The target is a bacterial CoA-binding domain-containing protein.

Target sequence: MDLKEIMQYDNFVVAGDTLNEEKYAYKIKHELIDNGYKVYSVGKELKSLNDIEEEVDILDLCINPPAGLKLLKENKKKFKGVIIQPGAGSEEITKFLDENNYNYMDGCLLVGIRLYPKNVTKMYKK

Starting minibinder: QRRSENELYRRVAAQSKRGGGIHYGLDGQPLTDYETHYIVDIKMLKDVLRELDQEEDKSTPEWQRLYRNARRDLAEFERLLREAERERLARQ

The predicted pose of the binder on its target:
Amino acid sequence: MDLKEIMQYDNFVVAGDTLNEEKYAYKIKHELIDNGYKVYSVGKELKSLNDIEEEVDILDLCINPPAGLKLLKENKKKFKGVIIQPGAGSEEITKFLDENNYNYMDGCLLVGIRLYPKNVTKMYKK
Amino acid sequence: QRRSENELYRRVAAQSKRGGGIHYGLDGQPLTDYETHYIVDIKMLKDVLRELDQEEDKSTPEWQRLYRNARRDLAEFERLLREAERERLARQ
């Protein structure tokens, strides 16, 4: 799974502190919104991935690894993929994702937003 | 100096995969959350540019758009990293 594939989806979940301007989860949330993606925020806003009733596509893990693992273990939503932001991963998380057949990558979603912007990506898909 | 920056980028990217922990800059000081992410962004963009440079056909509109955008974004993230470093150092 790579960023080009991830940016084909519309429904994103950012797990992290999306209310603190000094945290990267805040930047990711607002960059996604500004570029026309549907965004759900879990951690400081919604408390569980399961609180999202709508369909979801991509989970952006932008939270400390113990908290991210807890969210993943509680999760009942079917994600198309997971992107693990810098500092959000661990061996326990990748083992869990492998054992549960998740598609995932390590990286930064902002690079995807910038390289594959929604309006340009949709234009080329026509 | 460019070589030292590339080694820093590789180190931070490798360490960030293991999670947790504090990442340290060339000055030995803890990096902020933004600095760490910008460093990883820079490494990712440099990898994209390296892959694009290795392609045989560089004439397609898609190749040219990606190359132009990756070059622009790399310069922007390098500027943002320097700004974040200056802000951190000004608080010391």
């Amino acid at each position: 799974m790579d960023l080009k594939e991830i940016m084909q989806y519309d429904n994103f979940v950012v797990a992290g502190d999306t209310l603190n301007e000094e945290k990267y989860a805040y930047k990711i949330k607002h960059e996604l919104i500004d570029n026309g993606y549907k965004v759900y925020s879990v951690g400081k806003e919604l408390k569980s991935l399961n609180d999202i009733e709508e369909e979801v596509d991509i989970l952006d893990l932008c939270i400390n690894p113990p908290a991210g693992l807890k969210l993943l273990k509680e999760n009942k939503k079917k994600f198309k993929g997971v992107i693990i932001q810098p500092g959000a991963g661990s061996e326990e998380i990748t083992k869990f994702l492998d054992e549960n057949n998740y598609n995932y990558m390590d990286g930064c979603l902002l690079v995807g937003i910038r390289l594959y912007p929604k309006n340009v990506t949709k234009m080329y898909k026509k | 100096q460019r070589r030292s920056e590339n080694e820093l980028y590789r180190r931070v990217a490798a360490q960030s995969k293991r999670g947790g922990g504090i990442h340290y800059g060339l000055d030995g000081q803890p990096l902020t959350d933004y600095e760490t992410h910008y460093i990883v962004d820079i490494k990712m963009l440099k990898d994209v540019l390296r892959e694009l440079d290795q392609e045989e056909d560089k004439s397609t509109p898609e190749w040219q758009r990606l190359y132009r955008n990756a070059r622009r974004d790399l310069a922007e993230f390098e500027r943002l990293l320097r700004e974040a470093e200056r802000e951190r150092l000004a608080r010391q």

Every structure and binding outcome below is computed, not measured.

In silico, the Y38A/D73G variant's affinity improves over the starting design. Binder Y38 rests against target Y24 and K27, whereas alanine only grazes Y24, and position 73 skims target R114 before and after. Meanwhile, binder L80 reaches target Y24, and binder N69 hydrogen-bonds to the target's L115 backbone. The smaller residues may let the third helix settle closer, though neither can be credited alone. This becomes the current lead.

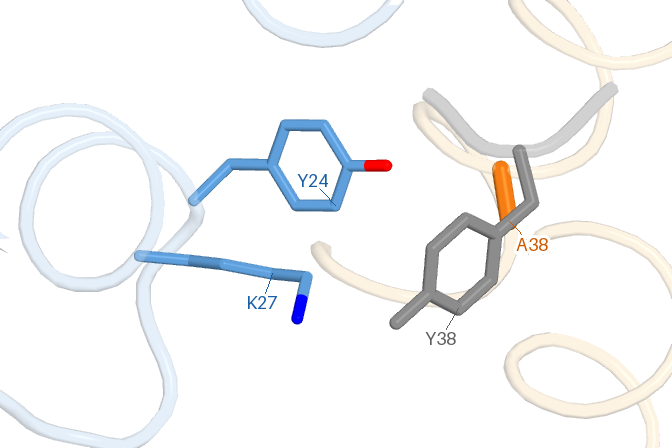
Y38A beside target Y24 and K27, with the old side chain gray, the new one orange and target residues blue. These views use one predicted model apiece and draw its polar contacts as dashes; the description keeps to bonds found in a majority of the models.

Judged against the current lead, L45M with E76D leaves predicted binding about the same. Methionine keeps leucine's hydrophobic contacts with target V111 and L115 and adds R114, while aspartate preserves the salt bridge to R114. Both changes conserve the chemistry, and neither is kept.

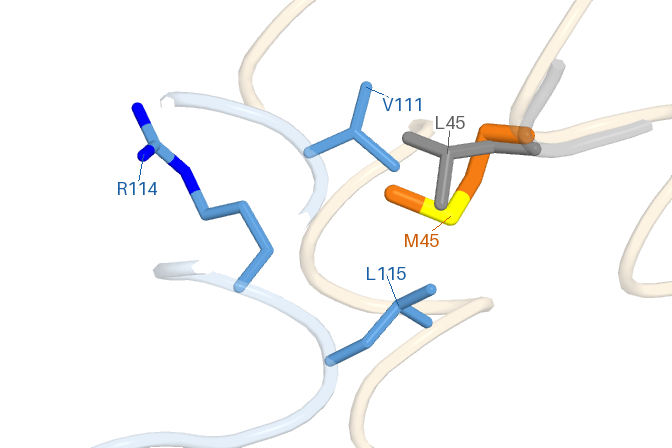
L45M with target V111, R114 and L115.

As a result of K46L and E85K, the binder gains predicted affinity. Neither position, in the second and third helices respectively, touches the target consistently before or after, so contacts don't explain the gain. Both changes join the current lead.

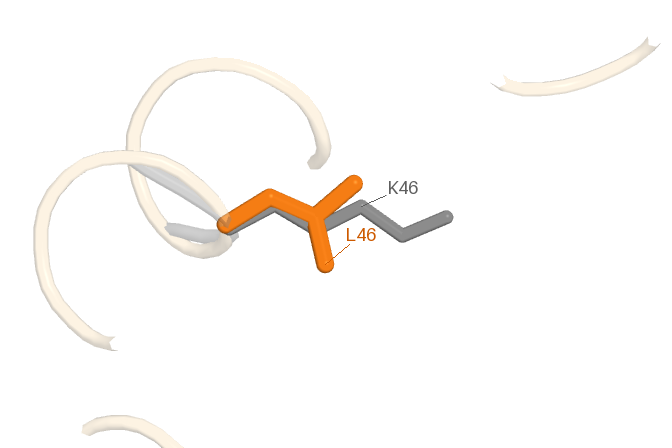
K46L, with no target residue near enough to draw.

The S16A/R91L variant is predicted to bind much like the current lead, which stays. In the first helix, alanine retains serine's contact with target P86 and its backbone hydrogen bond to G87. Leucine gives up a salt bridge to target E22, suggesting that this pairing is dispensable.

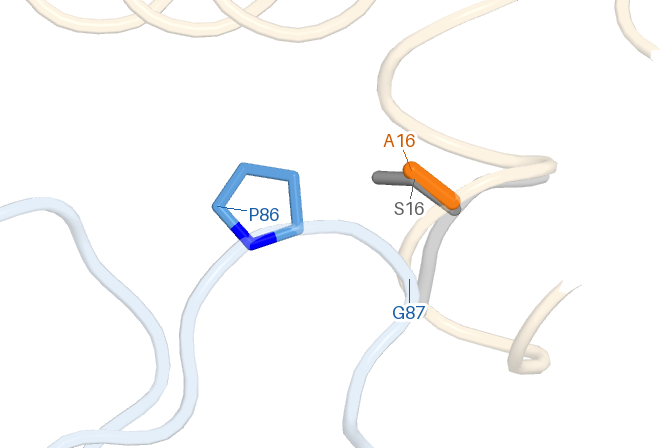
S16A with target P86 and G87.

With G73P and R91Y, predicted affinity falls. Proline presses against target R114, tyrosine drops the bridge to target E22, and binder S16 and G19 lose their backbone bonds to target G87 and G89. Since losing that bridge is tolerated with R91L, a proline distorting the third helix is the likelier cause.

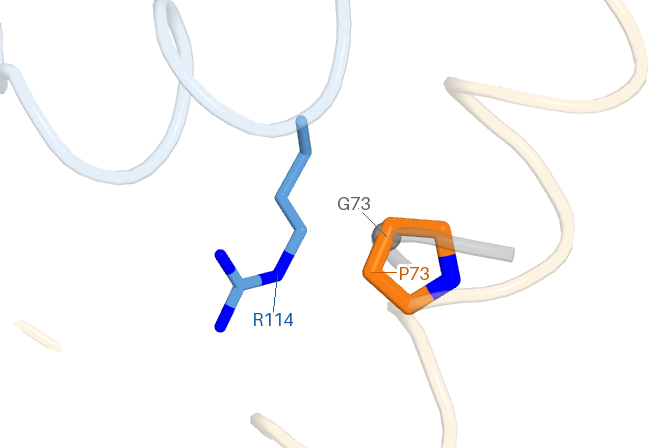
G73P with target R114.

For A38D with G73E, modelled binding heads sharply downward. Glutamate forms a salt bridge with target R114, but binder N69 loses its hold on target L115. Aspartate at 38 only brushes target Y24 and K27. The added charges and bulk may keep the helices from seating closely.

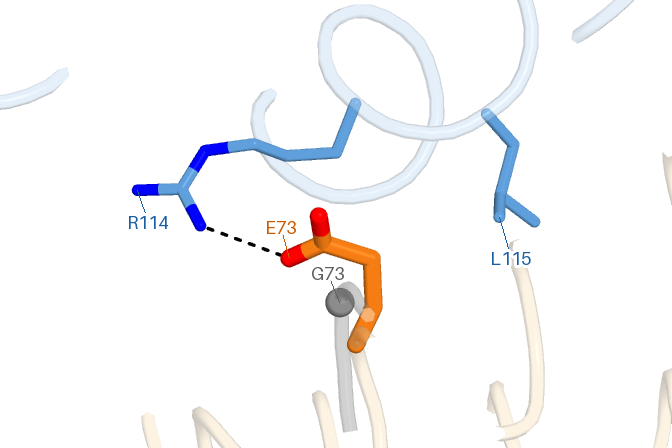
G73E with target R114 and L115.

The A38G/R91K variant's computed affinity declines relative to the current lead. Lysine keeps the bridge to target E22 and glycine still grazes target Y24, but binder L80 comes away from target Y24 and K27. Glycine may loosen the second helix where alanine supports it.

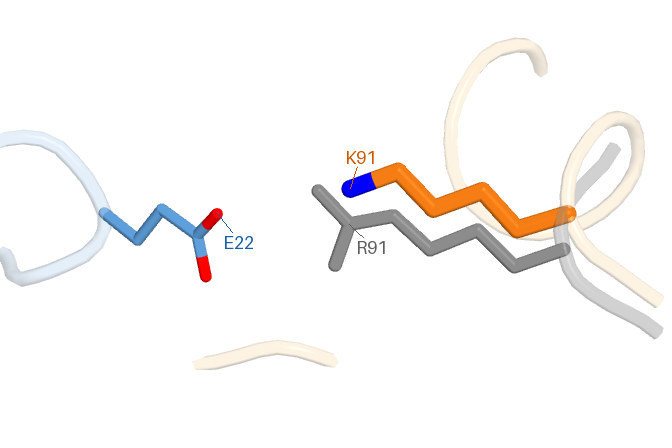
R91K with target E22.

Compared with the current lead, H37S plus E76R confers much weaker predicted binding. Binder H37 lies against target Y24 and P86, while serine hardly reaches Y24. Arginine at 76 pairs with target E31 but puts a positive charge beside R114, the glutamate's former partner. The binder shifts on the target, plausibly from both lost packing and repulsion.

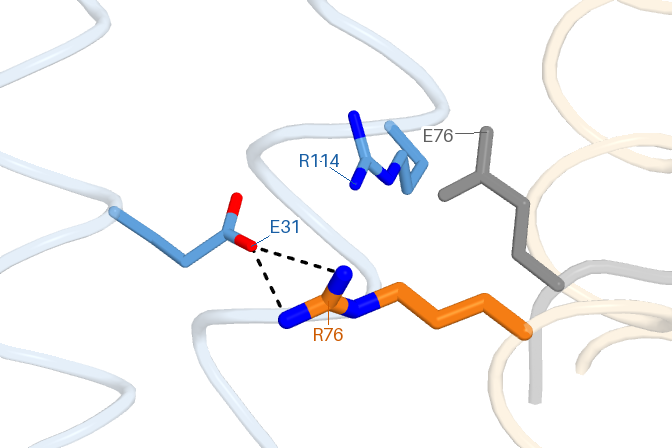
E76R with target E31 and R114.

As a result of L45R and R91Q, a great deal of predicted affinity is lost. The variant cannot be placed reliably on the target, so its contacts are unknown. Binder L45 covers target V111 and L115, and a charge probably suits that greasy patch far less than leucine or methionine does.

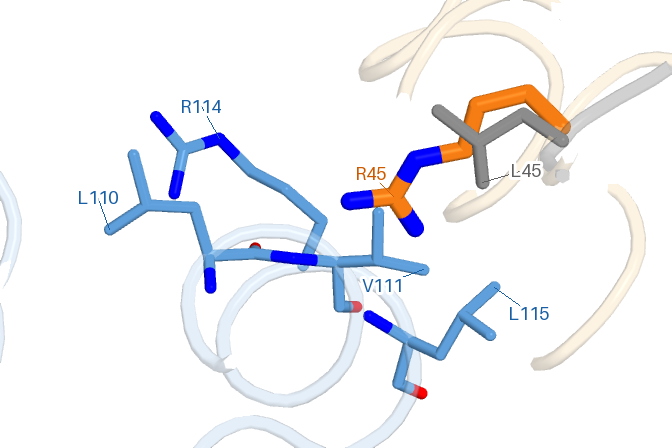
L45R, laid onto the current lead's pose, with target L110, V111, R114 and L115.

The F77Y/L80F variant is modelled as a weaker binder than the current lead. Tyrosine keeps contact with target R114 but loses L110, and phenylalanine at 80 trades leucine's packing against target Y24 and K27 for a glancing touch. Binder G19 and G20 also lose their backbone bonds to the target. The larger side chains may fit this face of the third helix poorly.

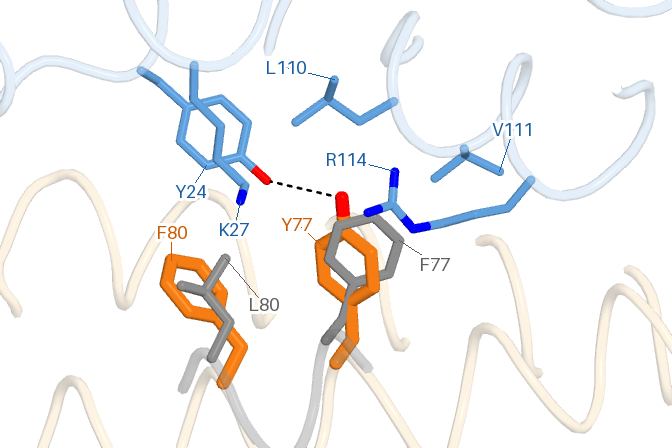
F77Y and L80F with target Y24, K27, L110 and R114.

With A38S and F77Y, computed affinity drops. Here tyrosine keeps both target L110 and R114 and hydrogen-bonds to the L110 backbone, while serine grazes target Y24 as alanine does. Binder E76 now sits near the like-charged target E31, which may cost something, but the contacts offer no clear explanation.

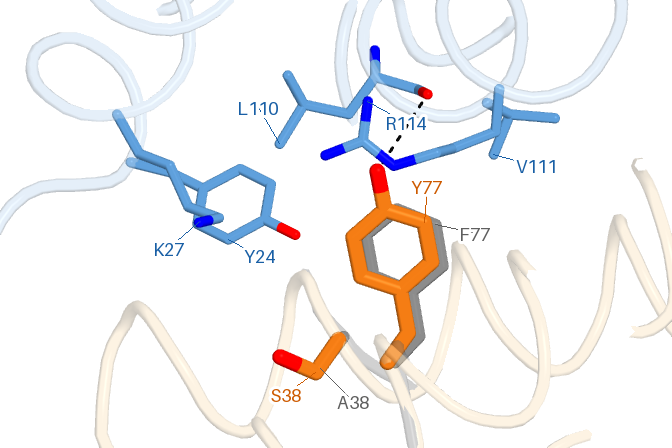
F77Y and A38S with target Y24, K27, L110 and R114.

For V40P with F77N, the predicted direction of binding is steeply down. Proline still touches target P86 but probably strains the second helix, and nearby binder H37 loses its own contact with that residue. Asparagine replaces the ring's packing against target L110 and R114 with a hydrogen bond to R114. Either change could be responsible.

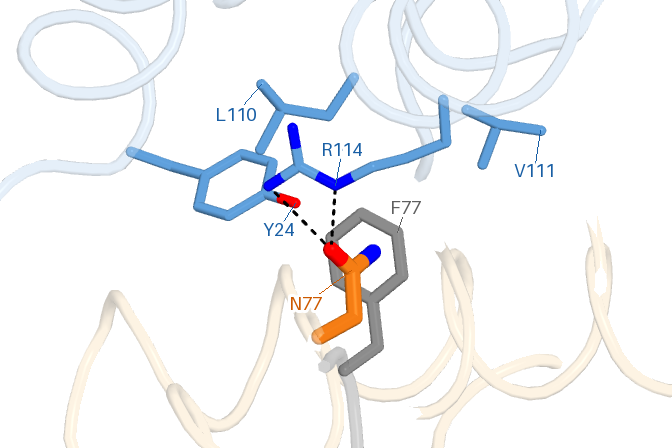
F77N with target Y24, L110, V111 and R114.

In silico, the L66I/N69D variant's affinity is on par with the current lead, which is retained. Both positions largely let go of target L115, and position 66 also leaves target Y116. Binder R65 takes over the hydrogen bond to the target's L115 backbone, which may compensate.

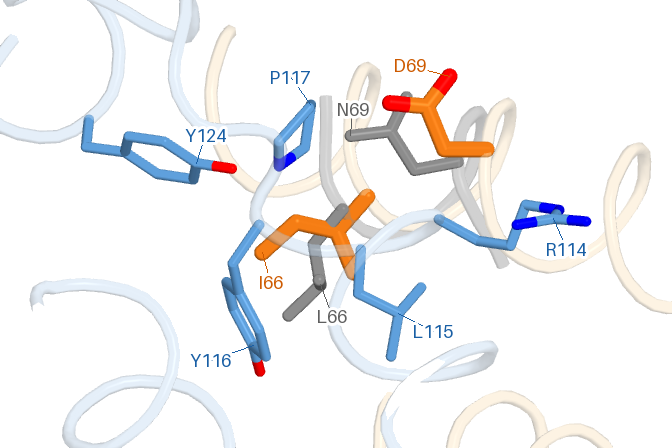
N69D and L66I with target R114, L115 and Y116.

Against the current lead, G20Q with G73W confers greatly diminished binding in the model. Glutamine in the binder's loop loses glycine's backbone bond to target G87 and merely brushes P65. Tryptophan leans on target R114, while binder N69 parts from target L115. The loop may need glycine's flexibility, and the bulky ring may prop the third helix away.

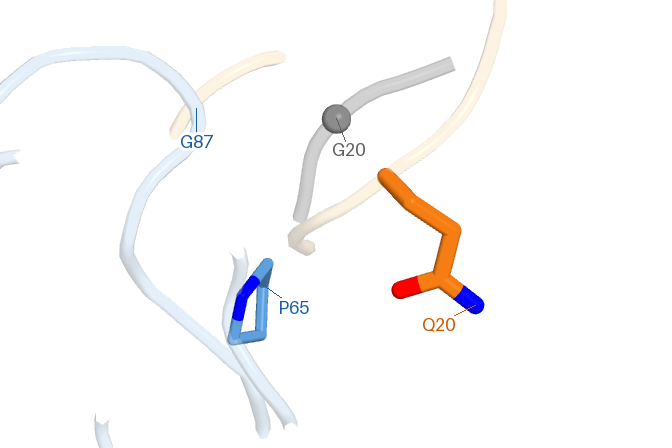
G20Q with target P65 and G87.

With L66M and R91K, predicted affinity is neither gained nor lost, and the current lead stands. Methionine covers target L115 and Y116 as leucine does, and lysine maintains the bridge to target E22. This points to A38G as the likelier liability in the earlier A38G/R91K pair.

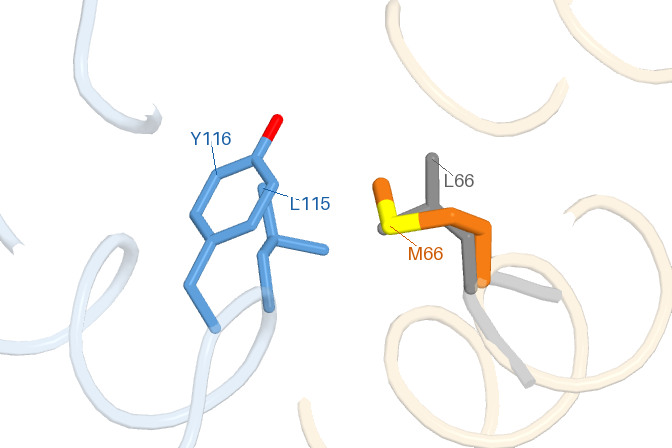
L66M with target L115 and Y116.

The G73R/R91E variant is expected to be a far weaker binder than the current lead. Arginine bridges to target E31 and hydrogen-bonds to the L110 backbone, but crowds the positive R114. Glutamate at 91 loses target E22, and binder G20 and D33 lose their hydrogen bonds to the target backbone. As with the other replacements for G73, new local contacts seem to come at the expense of distant ones.

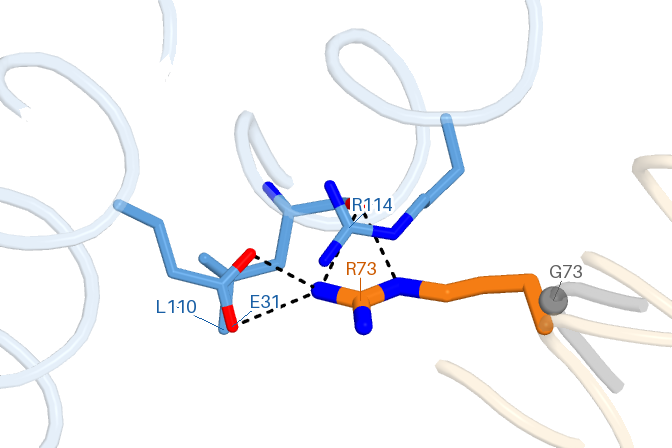
G73R with target E31, L110 and R114.

With G19N and H37M, modelled affinity falls. Methionine preserves histidine's contacts with target Y24 and P86, but the binder's loop loses its backbone bonds from positions 19 and 20 to target G89 and G87. That makes G19N a plausible cause, though it is not tested alone.

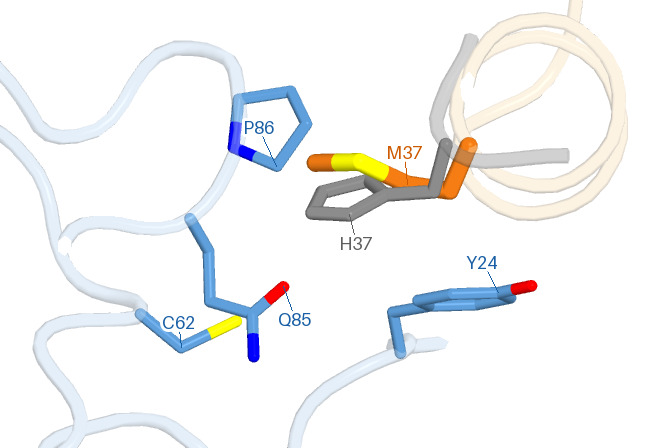
H37M with target Y24, C62, Q85 and P86.

For S16H with D41Y, computed binding moves sharply downward. Histidine still engages target P86 and G87. Tyrosine spreads across target Y24, P86, C108, L110 and V111, but forfeits aspartate's hydrogen bond to Y24, and binder G20 and D33 lose their hydrogen bonds too. Extra bulk at either position may pry these polar contacts apart.

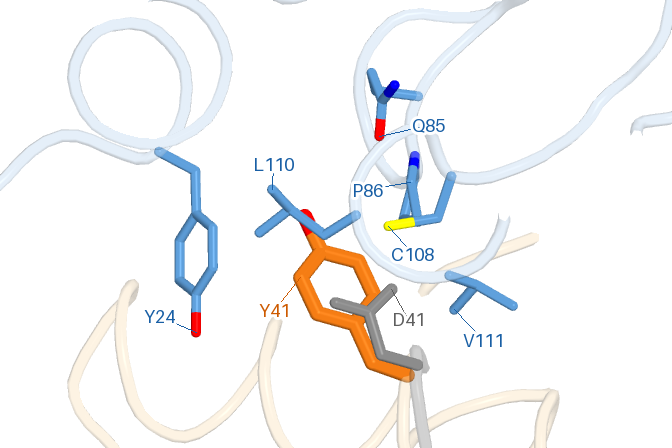
D41Y with target Y24, P86, C108, L110 and V111.

The K17M/F77D variant's predicted affinity declines from that of the current lead. Methionine gives up only faint contacts with target G89 and D106. Aspartate gains a salt bridge to target R114 but abandons L110, and binder G20 loses its backbone bond. A charge pair appears to be a poor substitute for the nonpolar ring.

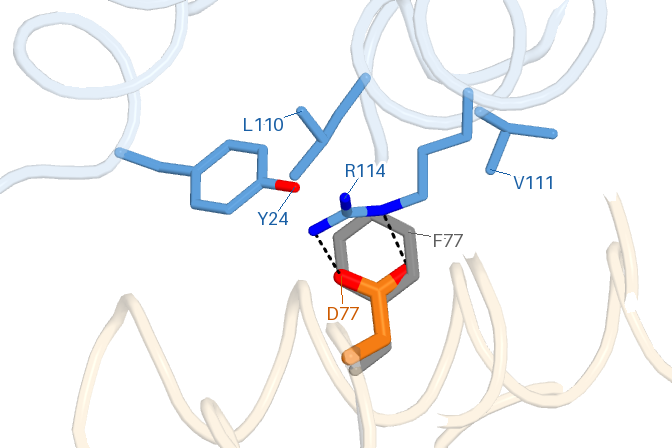
F77D with target Y24, L110, V111 and R114.

The best design overall carries Y38A, K46L, D73G and E85K. It is predicted to bind better than the start, with a confidently modelled interface.

Final sequence: QRRSENELYRRVAAQSKRGGGIHYGLDGQPLTDYETHAIVDIKMLLDVLRELDQEEDKSTPEWQRLYRNARRGLAEFERLLREAKRERLARQ

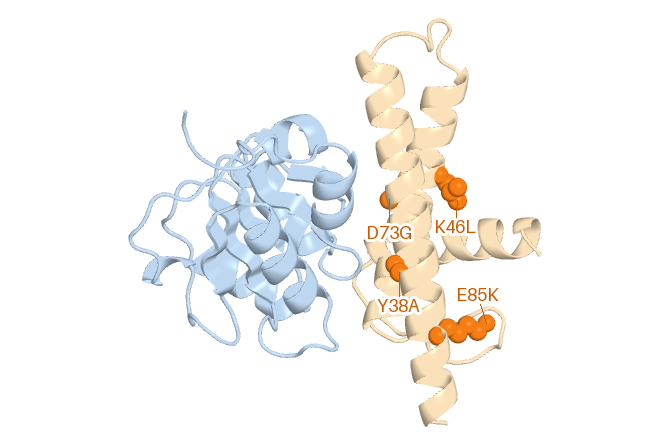
The final complex, with the target pale blue, the binder pale orange and side chains that differ from the start as orange spheres.

The predictions favor a binder whose second helix carries the middle of the interface, though every change comes paired, so single-position preferences are inferences. Binder D33 and Y34 meet the target around K23 and Y24, H37 and V40 cover target P86, and a compact D41 hydrogen-bonds to target Y24. Hydrophobic residues at binder 44, 45 and 48 cover target V111 and L115, with leucine or methionine acceptable at 45. Glycines at binder 19 and 20, together with a small residue at 16, pair with the target backbone at G87 and G89.

They also favor alanine at binder 38 and, on the third helix, glycine at 73, an acid at 76 facing target R114, phenylalanine at 77 against target L110, and leucine at 80 against target Y24 and K27. Binder positions 66, 69 and 91 are more forgiving. The things to avoid in the binder are prolines within these helices, positive charge at 45 or 76, polar replacements at 77, and bulk at 41 or 73, even when the new side chain makes attractive contacts of its own.